# Fitting a helical minibinder to an aromatic surface on a DUF1905 protein

The site on this DUF1905 domain-containing protein from Ornithinimicrobium posed a problem of mixed chemistry. Its strands and loops presented tryptophan, phenylalanine and proline rings close to arginine and lysine side chains. A binder had to cover an uneven, oily surface while leaving polar groups with water or a partner. All structures here were modelled, and every reported effect on binding came from calculation rather than experiment.

Target sequence: MRGPDTDADFIPDLAFVAEVVEWRGPAPFYFVVAPPEESEWLTGIMRDVTYGWGMIPVMGRVGRTDFTTSLWPRKGTWWVPLKDAVRRAEGIDLGDVIGVELSVQPASGHQRP

Starting binder, 71 residues: QSLREFVEEVSFIIGTMVGPDAAKDFIRELNRRAAEAERRGPEAEARVRREIEERLRRRYPEALEWYRRQQ

Predicted structure:
């Protein structure tokens, strides 16, 4: 059981487990990819929550670490960036299967740390 | 290869280069232009594709080069 035993203001819209993957473009970047059902849900709400095409602003929680980011659409799925600070705080390595909670934020810059 | 797919992939590449927050306004504008072109049809898509490639060449030439190598 992870994340839900705190009394923080975080209220997840989605919770799932996923494997940490690396994408190697000009530089390597680490992600988890939302599973098919969660990706379909995100696609269905995308027009209501994104500011412009292409990204969904979220607050995320992995383990005990909260973070903010934007979800990236790719080939029908939604990719969750795992920045270095989050990975170091939780001891996350490539290939780990982790639990992720996401709270979709309103468009127009209402994202908080 | 649709305009939406092009913009999606180059936006992904740019985000990995500079971080998604640093390029957010640029990526948002590309996506806005792509959505407008889709509403207008294939000729508009072709013109907007060329305009976006020119903007990429000026601002993020490495991302455009990377995208082209993936073809």
């Amino acid at each position: 059981m992870r994340g839900p035993d705190t009394d923080a203001d975080f209220i997840p819209d989605l919770a799932f487990v996923a494997e940490v993957v690396e994408w190697r473009g000009p530089a390597p970047f680490y992600f988890v990819v939302a599973p098919p059902e969660e990706s379909e849900w995100l696609t269905g709400i995308m027009r209501d929550v994104t500011y412009g095409w292409g990204m969904i602003p979220v607050m995320g929680r992995v383990g005990r670490t909260d973070f903010t980011t934007s979800l990236w659409p790719r080939k029908g799925t939604w990719w969750v960036p795992l920045k270095d600070a989050v990975r170091r705080a939780e001891g996350i390595d490539l290939g780990d299967v982790i639990g992720v909670e996401l709270s979709v934020q309103p468009a127009s810059g209402h994202q908080r740390p | 290869q649709s305009l939406r797919e092009f913009v999606e992939e180059v936006s992904f590449i740019i985000g990995t280069m500079v971080g998604p927050d640093a390029a957010k306004d640029f990526i948002r504008e590309l996506n806005r232009r792509a959505a407008e072109a889709e509403r207008r049809g294939p000729e508009a898509e072709a013109r907007v594709r060329r305009e976006i490639e020119e903007r990429l060449r000026r601002r993020y030439p490495e991302a455009l080069e990377w995208y082209r190598r993936q073809q």

In the starting model, binder helix 1 carried F12, I13 and T16 against a patch around target W23. Binder helix 2 met the target loop containing W53, and binder W66, in helix 4, rested on target G25 and P26. Each variant was compared with the parent sequence, the best design up to that point.

## 1. N31->K

The edit N31->K, in binder helix 2, left predicted binding about the same. Asparagine had both hydrogen-bonded to target W53 and packed against it, whereas lysine kept only the packing. Its long, flexible chain may have covered the ring well enough to offset the lost bond. The edit was not kept.

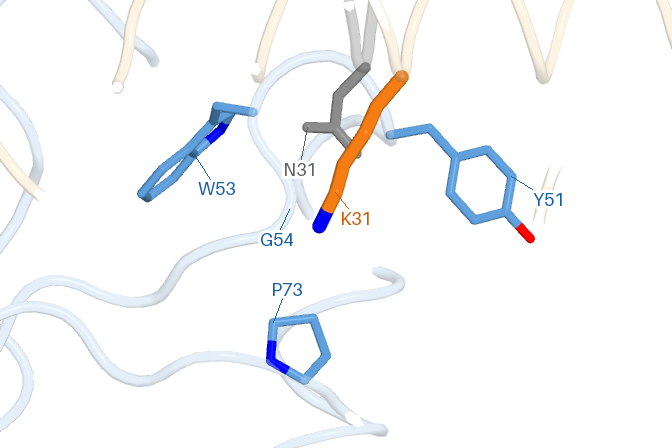
N31->K beside target Y51, W53 and G54, with the old side chain in gray, the new one in orange and target residues in blue. Only one of the repeated predictions is pictured each time, with dashes for its possible hydrogen bonds; the text goes by what most predictions agree on, which may be fewer bonds.

## 2. T16->A

Predicted affinity was lower with T16->A, in binder helix 1. Threonine had nestled among target W23, F29, F31 and W72, and the alanine variant could not be placed reliably on the target. Removing the methyl and hydroxyl groups probably left this aromatic hollow underfilled, and threonine stayed.

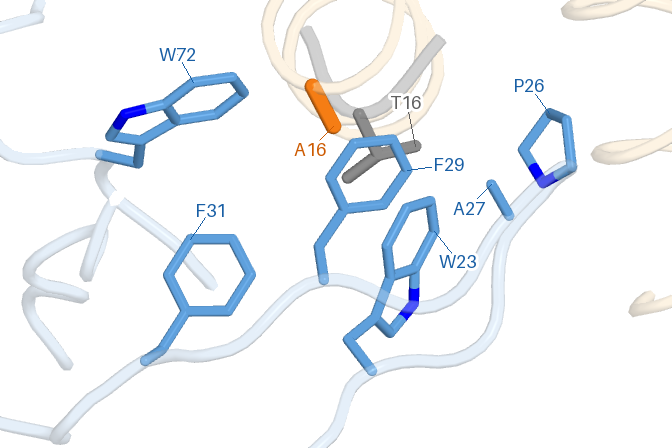
T16->A among target W23, F29, F31 and W72.

## 3. R28->L

With R28->L, in helix 2, the binder was about as likely to bind, by the model. Arginine had lain against target G52, while leucine only grazed target H110. Elsewhere, binder P20 picked up target F29, P81 and K83. These changes brought no net benefit, so the parent sequence stood.

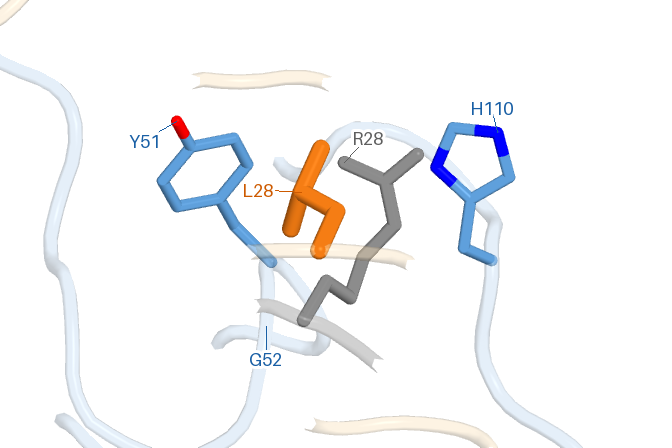
R28->L near target Y51, G52 and H110.

## 4. T16->P

The helix 1 edit T16->P made predicted binding weaker and was discarded. Threonine's fit against target W23, F29, F31 and W72 gave way to an uncertain binding arrangement. Proline lacks the backbone NH used in helical hydrogen bonding, so it may have distorted the helix as well as changing the shape offered to those rings.

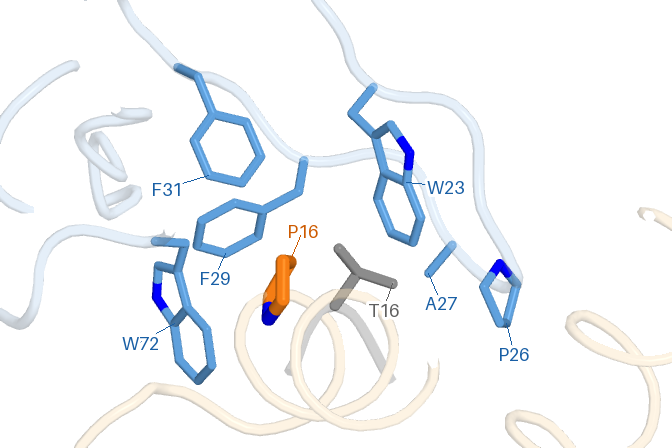
T16->P with target W23, F29, F31 and W72.

## 5. D21->E

Predicted affinity was essentially unchanged by D21->E, in the binder loop between helices 1 and 2. Neither acid made a consistent contact with the target. An extra methylene with the same charge apparently mattered little there, and aspartate remained.

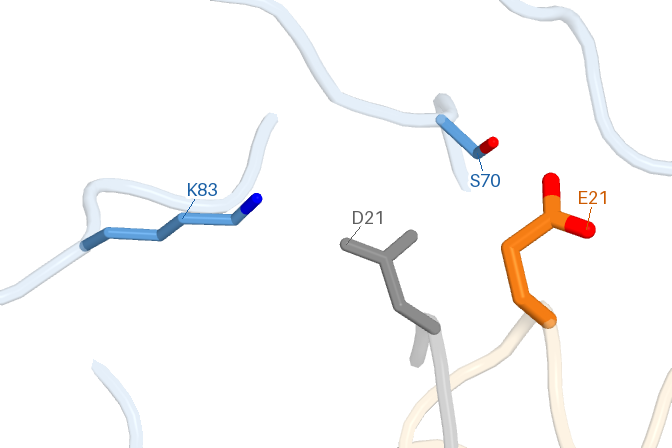
D21->E shown with target S70 and K83.

## 6. T16->L

T16->L, in helix 1, made the binder less likely to bind, by the model. Threonine had fitted against target W23, F29, F31 and W72, but leucine yielded no dependable complex, although it is more hydrophobic. Together with alanine and proline, this suggested that the hollow required a particular size and shape, which leucine may have overfilled. The edit was dropped.

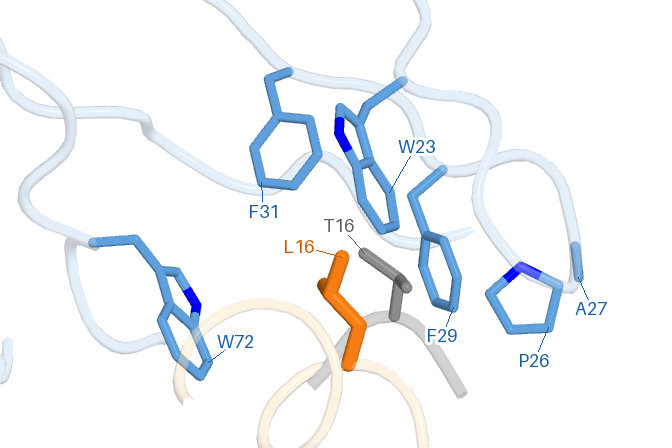
T16->L surrounded by target W23, F29, F31 and W72.

## 7. R28->M

R28->M, in helix 2, had no appreciable effect on predicted binding. Methionine settled against target W53, whereas arginine had met target G52. A flexible thioether is a reasonable partner for an indole ring, but the exchange offered no evident advantage and was not adopted.

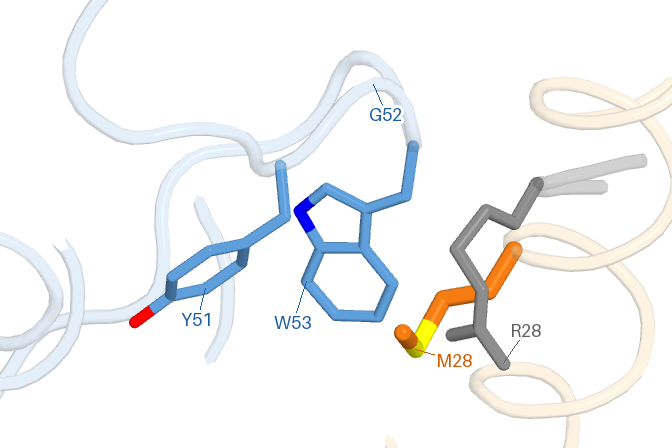
R28->M alongside target Y51, G52 and W53.

## 8. P20->V

Predicted binding was stronger after P20->V, in the loop following binder helix 1. Proline had packed against target W72, and valine kept that contact while also reaching target M55. Binder I27 came onto target W53, and binder F12 traded target F31 for F29.

Valine's branched, nonpolar side chain plausibly suited the methionine and tryptophan surfaces. Replacing proline may also have let the loop settle differently. This variant became the parent sequence.

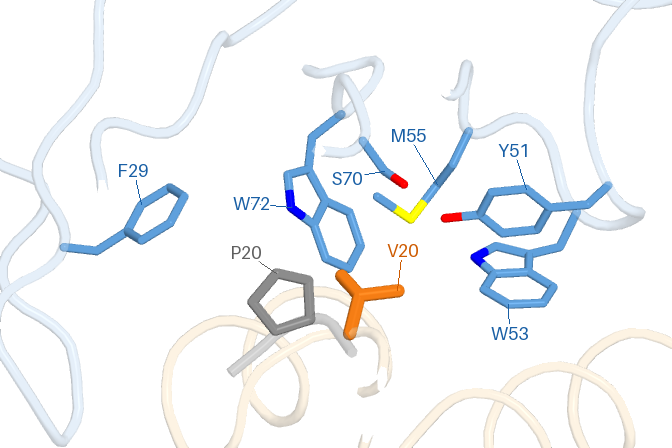
P20->V with target F29, W53, M55 and W72.

## 9. D21->Y

The loop edit D21->Y lowered predicted affinity. Like aspartate, tyrosine found no lasting partner on the target, while binder F12 switched from target F29 back to F31. Exposing a large ring without burying it may have been unhelpful, though the contacts did not clearly explain the decline. The parent sequence kept aspartate.

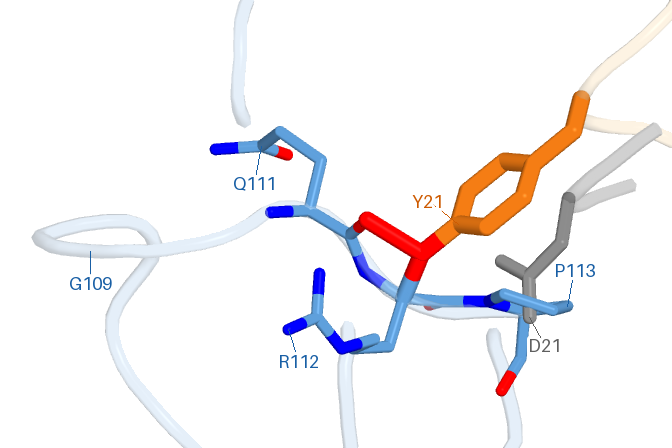
D21->Y near target G109, Q111, R112 and P113.

## 10. K24->I

The variant carrying K24->I, in helix 2, was less likely to bind, by the model, and was set aside. Lysine had packed against target Y51, and isoleucine reached both Y51 and W53, so the contacts alone did not account for the result. The missing charge, or a stiff branched side chain in a helix, may have outweighed the added packing.

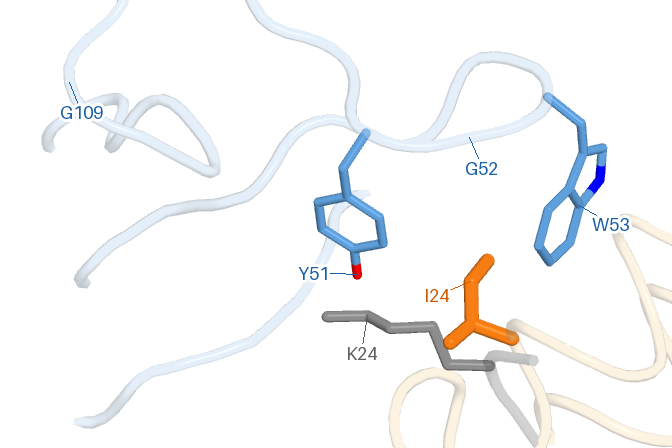
K24->I next to target Y51, G52 and W53.

## 11. F12->Y

F12->Y, in helix 1, made predicted binding far weaker. Phenylalanine had sat among target W23, F29, W72, R74 and W79, and with tyrosine the model found no convincing placement for the binder. The only chemical addition was a hydroxyl at the ring's tip, which probably lacked room or a hydrogen-bond partner in that largely aromatic pocket. Phenylalanine was retained.

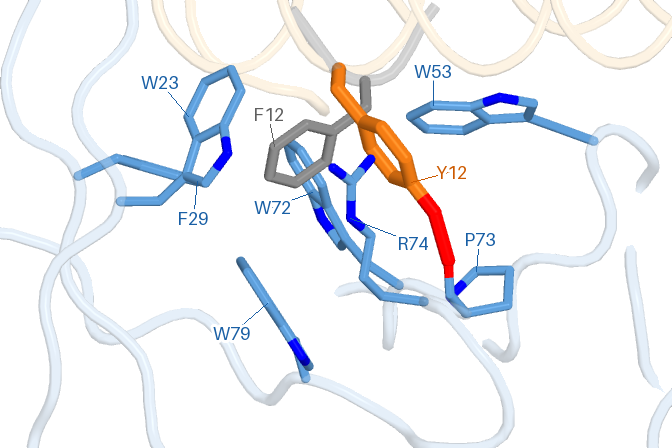
F12->Y amid target W23, F29, W72, R74 and W79.

## 12. S11->T

Predicted affinity was much higher with S11->T, also in helix 1. Serine had only brushed target W72, and threonine made similarly faint contact with target M55. The clearer change came a helical turn away, where binder E8 gained packing against target P73 and R74 and a hydrogen bond to the backbone of target K75. Binder F12 lost its contact with target F29, and binder I27 left target W53.

The added methyl group may have adjusted how the helix sat, letting the glutamate engage. The edit joined P20->V in the parent sequence.

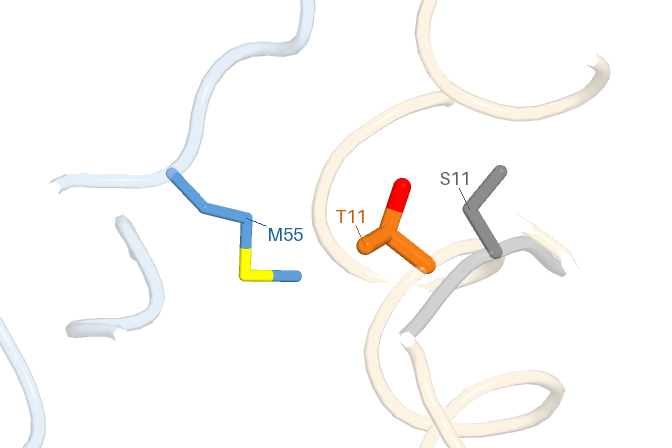
S11->T beside target M55.

## 13. R28->W

R28->W, in helix 2, left predicted affinity roughly level. Arginine by then rested on target W53. Tryptophan kept that contact, extended to target H110 and R112, and hydrogen-bonded to the H110 backbone. Binder K24 also reached target H110, while the salt bridge from binder E9 to target R74 disappeared.

As with leucine and methionine, the position seemed tolerant, and a broader footprint was not enough to displace the parent sequence.

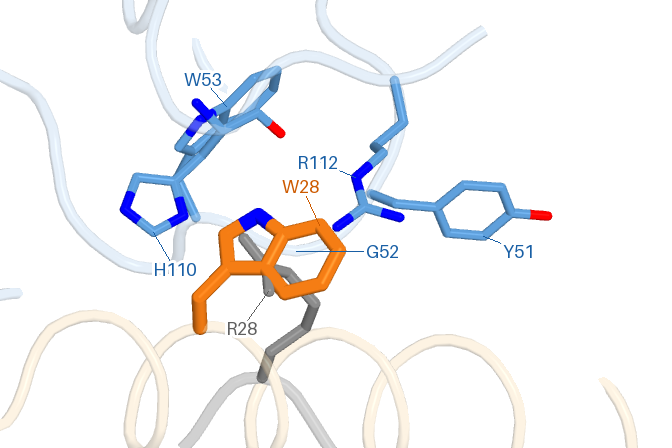
R28->W with target W53, H110 and R112.

## 14. E8->L

Predicted binding was weaker with E8->L, in helix 1. Glutamate had packed against target P73 and R74 and hydrogen-bonded to the K75 backbone. Leucine, whose side chain cannot form that bond, lay against target W53, M55 and P73 as the binder shifted position.

Binder L3 and V7 gained target W53, but binder T16 lost target W72, and binder V20 left target W53 and M55 for T69. The glutamate therefore seemed to help hold the helix in register, and it was kept.

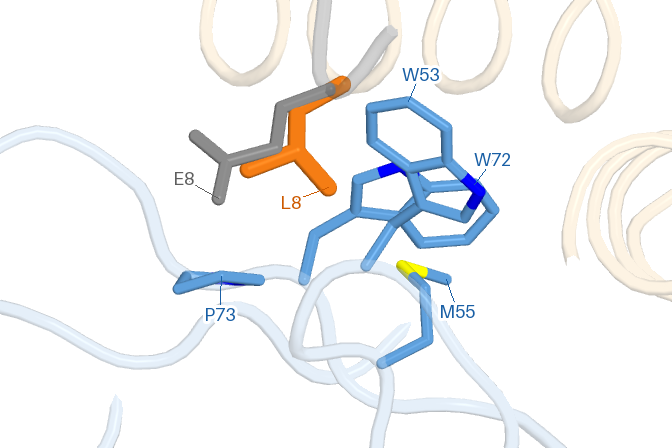
E8->L near target W53, M55, W72 and P73, with the old binder overlaid on the new pose.

## 15. N31->T

With N31->T, in helix 2, the binder was far less likely to bind, by the model. Asparagine had packed against target W53 and hydrogen-bonded to its backbone, and threonine preserved only the packing.

Lysine had lost a hydrogen bond here without penalty in an earlier parent sequence, so that loss was an incomplete explanation. Short, branched threonine may have compensated less well, or the bond may have mattered more by this stage. Asparagine stayed.

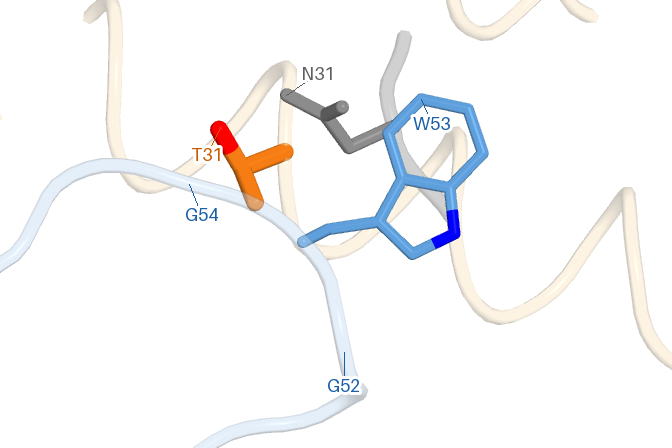
N31->T against target G52, W53 and G54.

## 16. M17->R

The helix 1 edit M17->R gave lower predicted affinity and was rejected. Methionine had only skimmed target P26, whereas arginine packed against it. Closer contact did not explain the decline, though placing a charged group beside a nonpolar proline ring may have carried a cost.

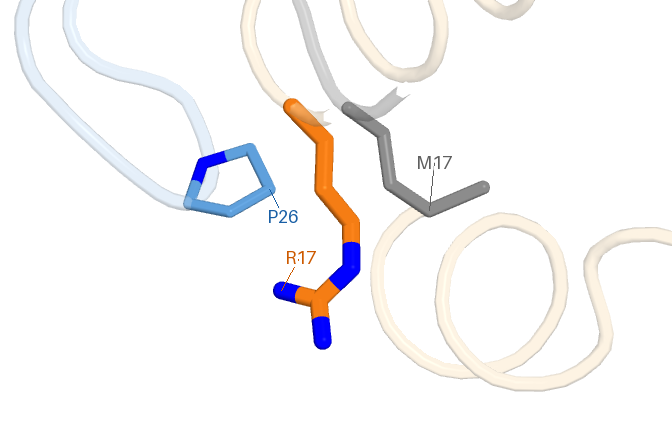
M17->R next to target P26.

## 17. D21->Y

In the parent sequence that now included S11->T, the loop edit D21->Y made predicted binding stronger. Aspartate had scarcely reached target W53, but tyrosine packed against it. Binder T11 settled onto target M55 and binder I27 regained target W53, although the salt bridge between binder E9 and target R74 was lost.

In variant 9, the same tyrosine had found no partner. The two backgrounds differed only by S11->T, which suggested that this edit had positioned the loop so that the ring could be useful. The tyrosine was carried forward.

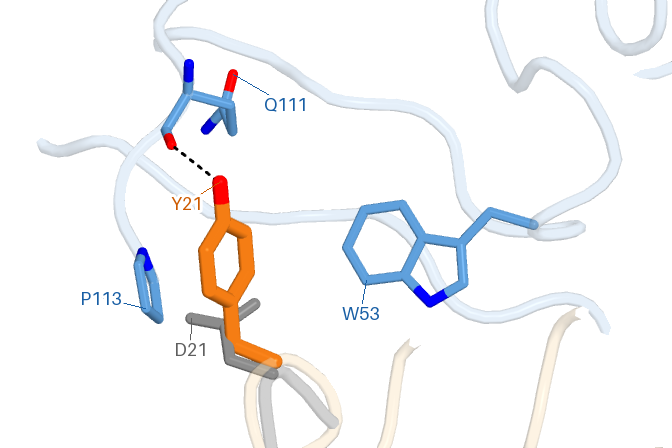
D21->Y with target W53, Q111 and P113.

## 18. T16->A

T16->A, made in helix 1 of the updated parent sequence, left predicted affinity much lower. Alanine still touched target W23 and F29 but lost threonine's contact with W72. Binder E5, T11 and V20 also came away from target K75, M55 and W53, respectively. An underfilled hollow appeared to loosen the wider interface, in keeping with the earlier results at this position, and threonine was retained.

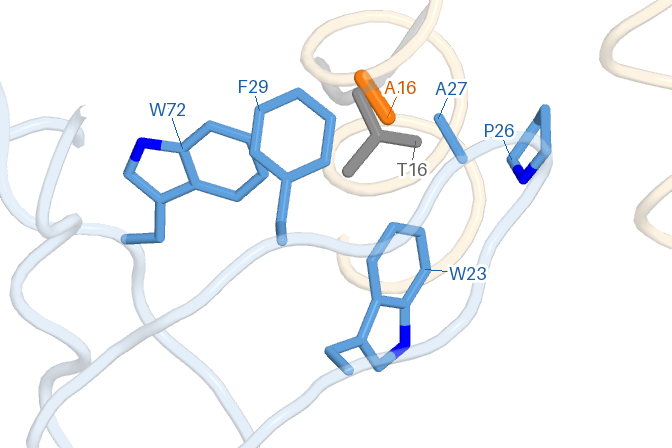
T16->A among target W23, F29 and W72.

## The resulting design

The best design was variant 17, combining P20->V, S11->T and D21->Y. Its predicted binding was far stronger than that of the starting binder, and its interface was modelled with confidence.

Final binder: QSLREFVEEVTFIIGTMVGVYAAKDFIRELNRRAAEAERRGPEAEARVRREIEERLRRRYPEALEWYRRQQ

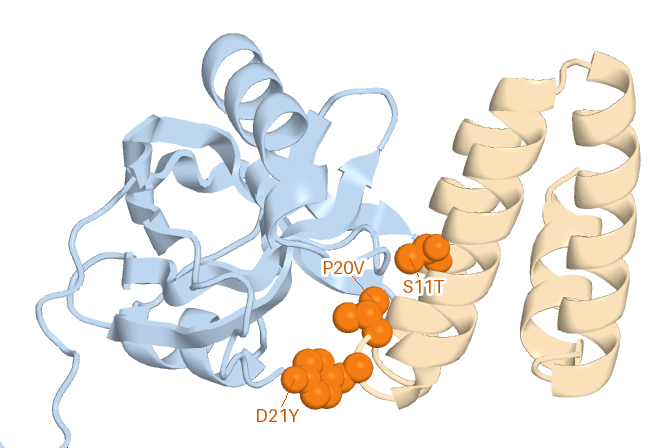
The whole final complex, with the target in pale blue, the binder in pale orange and side chains that differ from the start as orange spheres.

## What this target wants from a binder

The predictions favored a closely fitted helix 1, with phenylalanine at binder position 12 and threonine at 16 against the aromatic patch around target W23 and W72. They also favored glutamate at 8, bonded to the target K75 backbone, and threonine at 11 beside target M55. Binder I13, M17 and W66 covered target P26, though of these only M17 was varied.

Around target W53, the model preferred valine at binder position 20 and, once T11 was present, tyrosine at 21. Asparagine at 31 supplied a hydrogen bond to the target backbone, with lysine tolerated in the starting background. Position 28 accepted varied side chains without benefit.

The predictions argued against a ring hydroxyl at binder position 12, alanine, proline or leucine at 16, leucine at 8, arginine at 17, isoleucine at 24 and threonine at 31. Overall, they favored nonpolar groups shaped to the target's rings and preserved backbone hydrogen bonds over simply adding hydrophobic bulk or more contacts.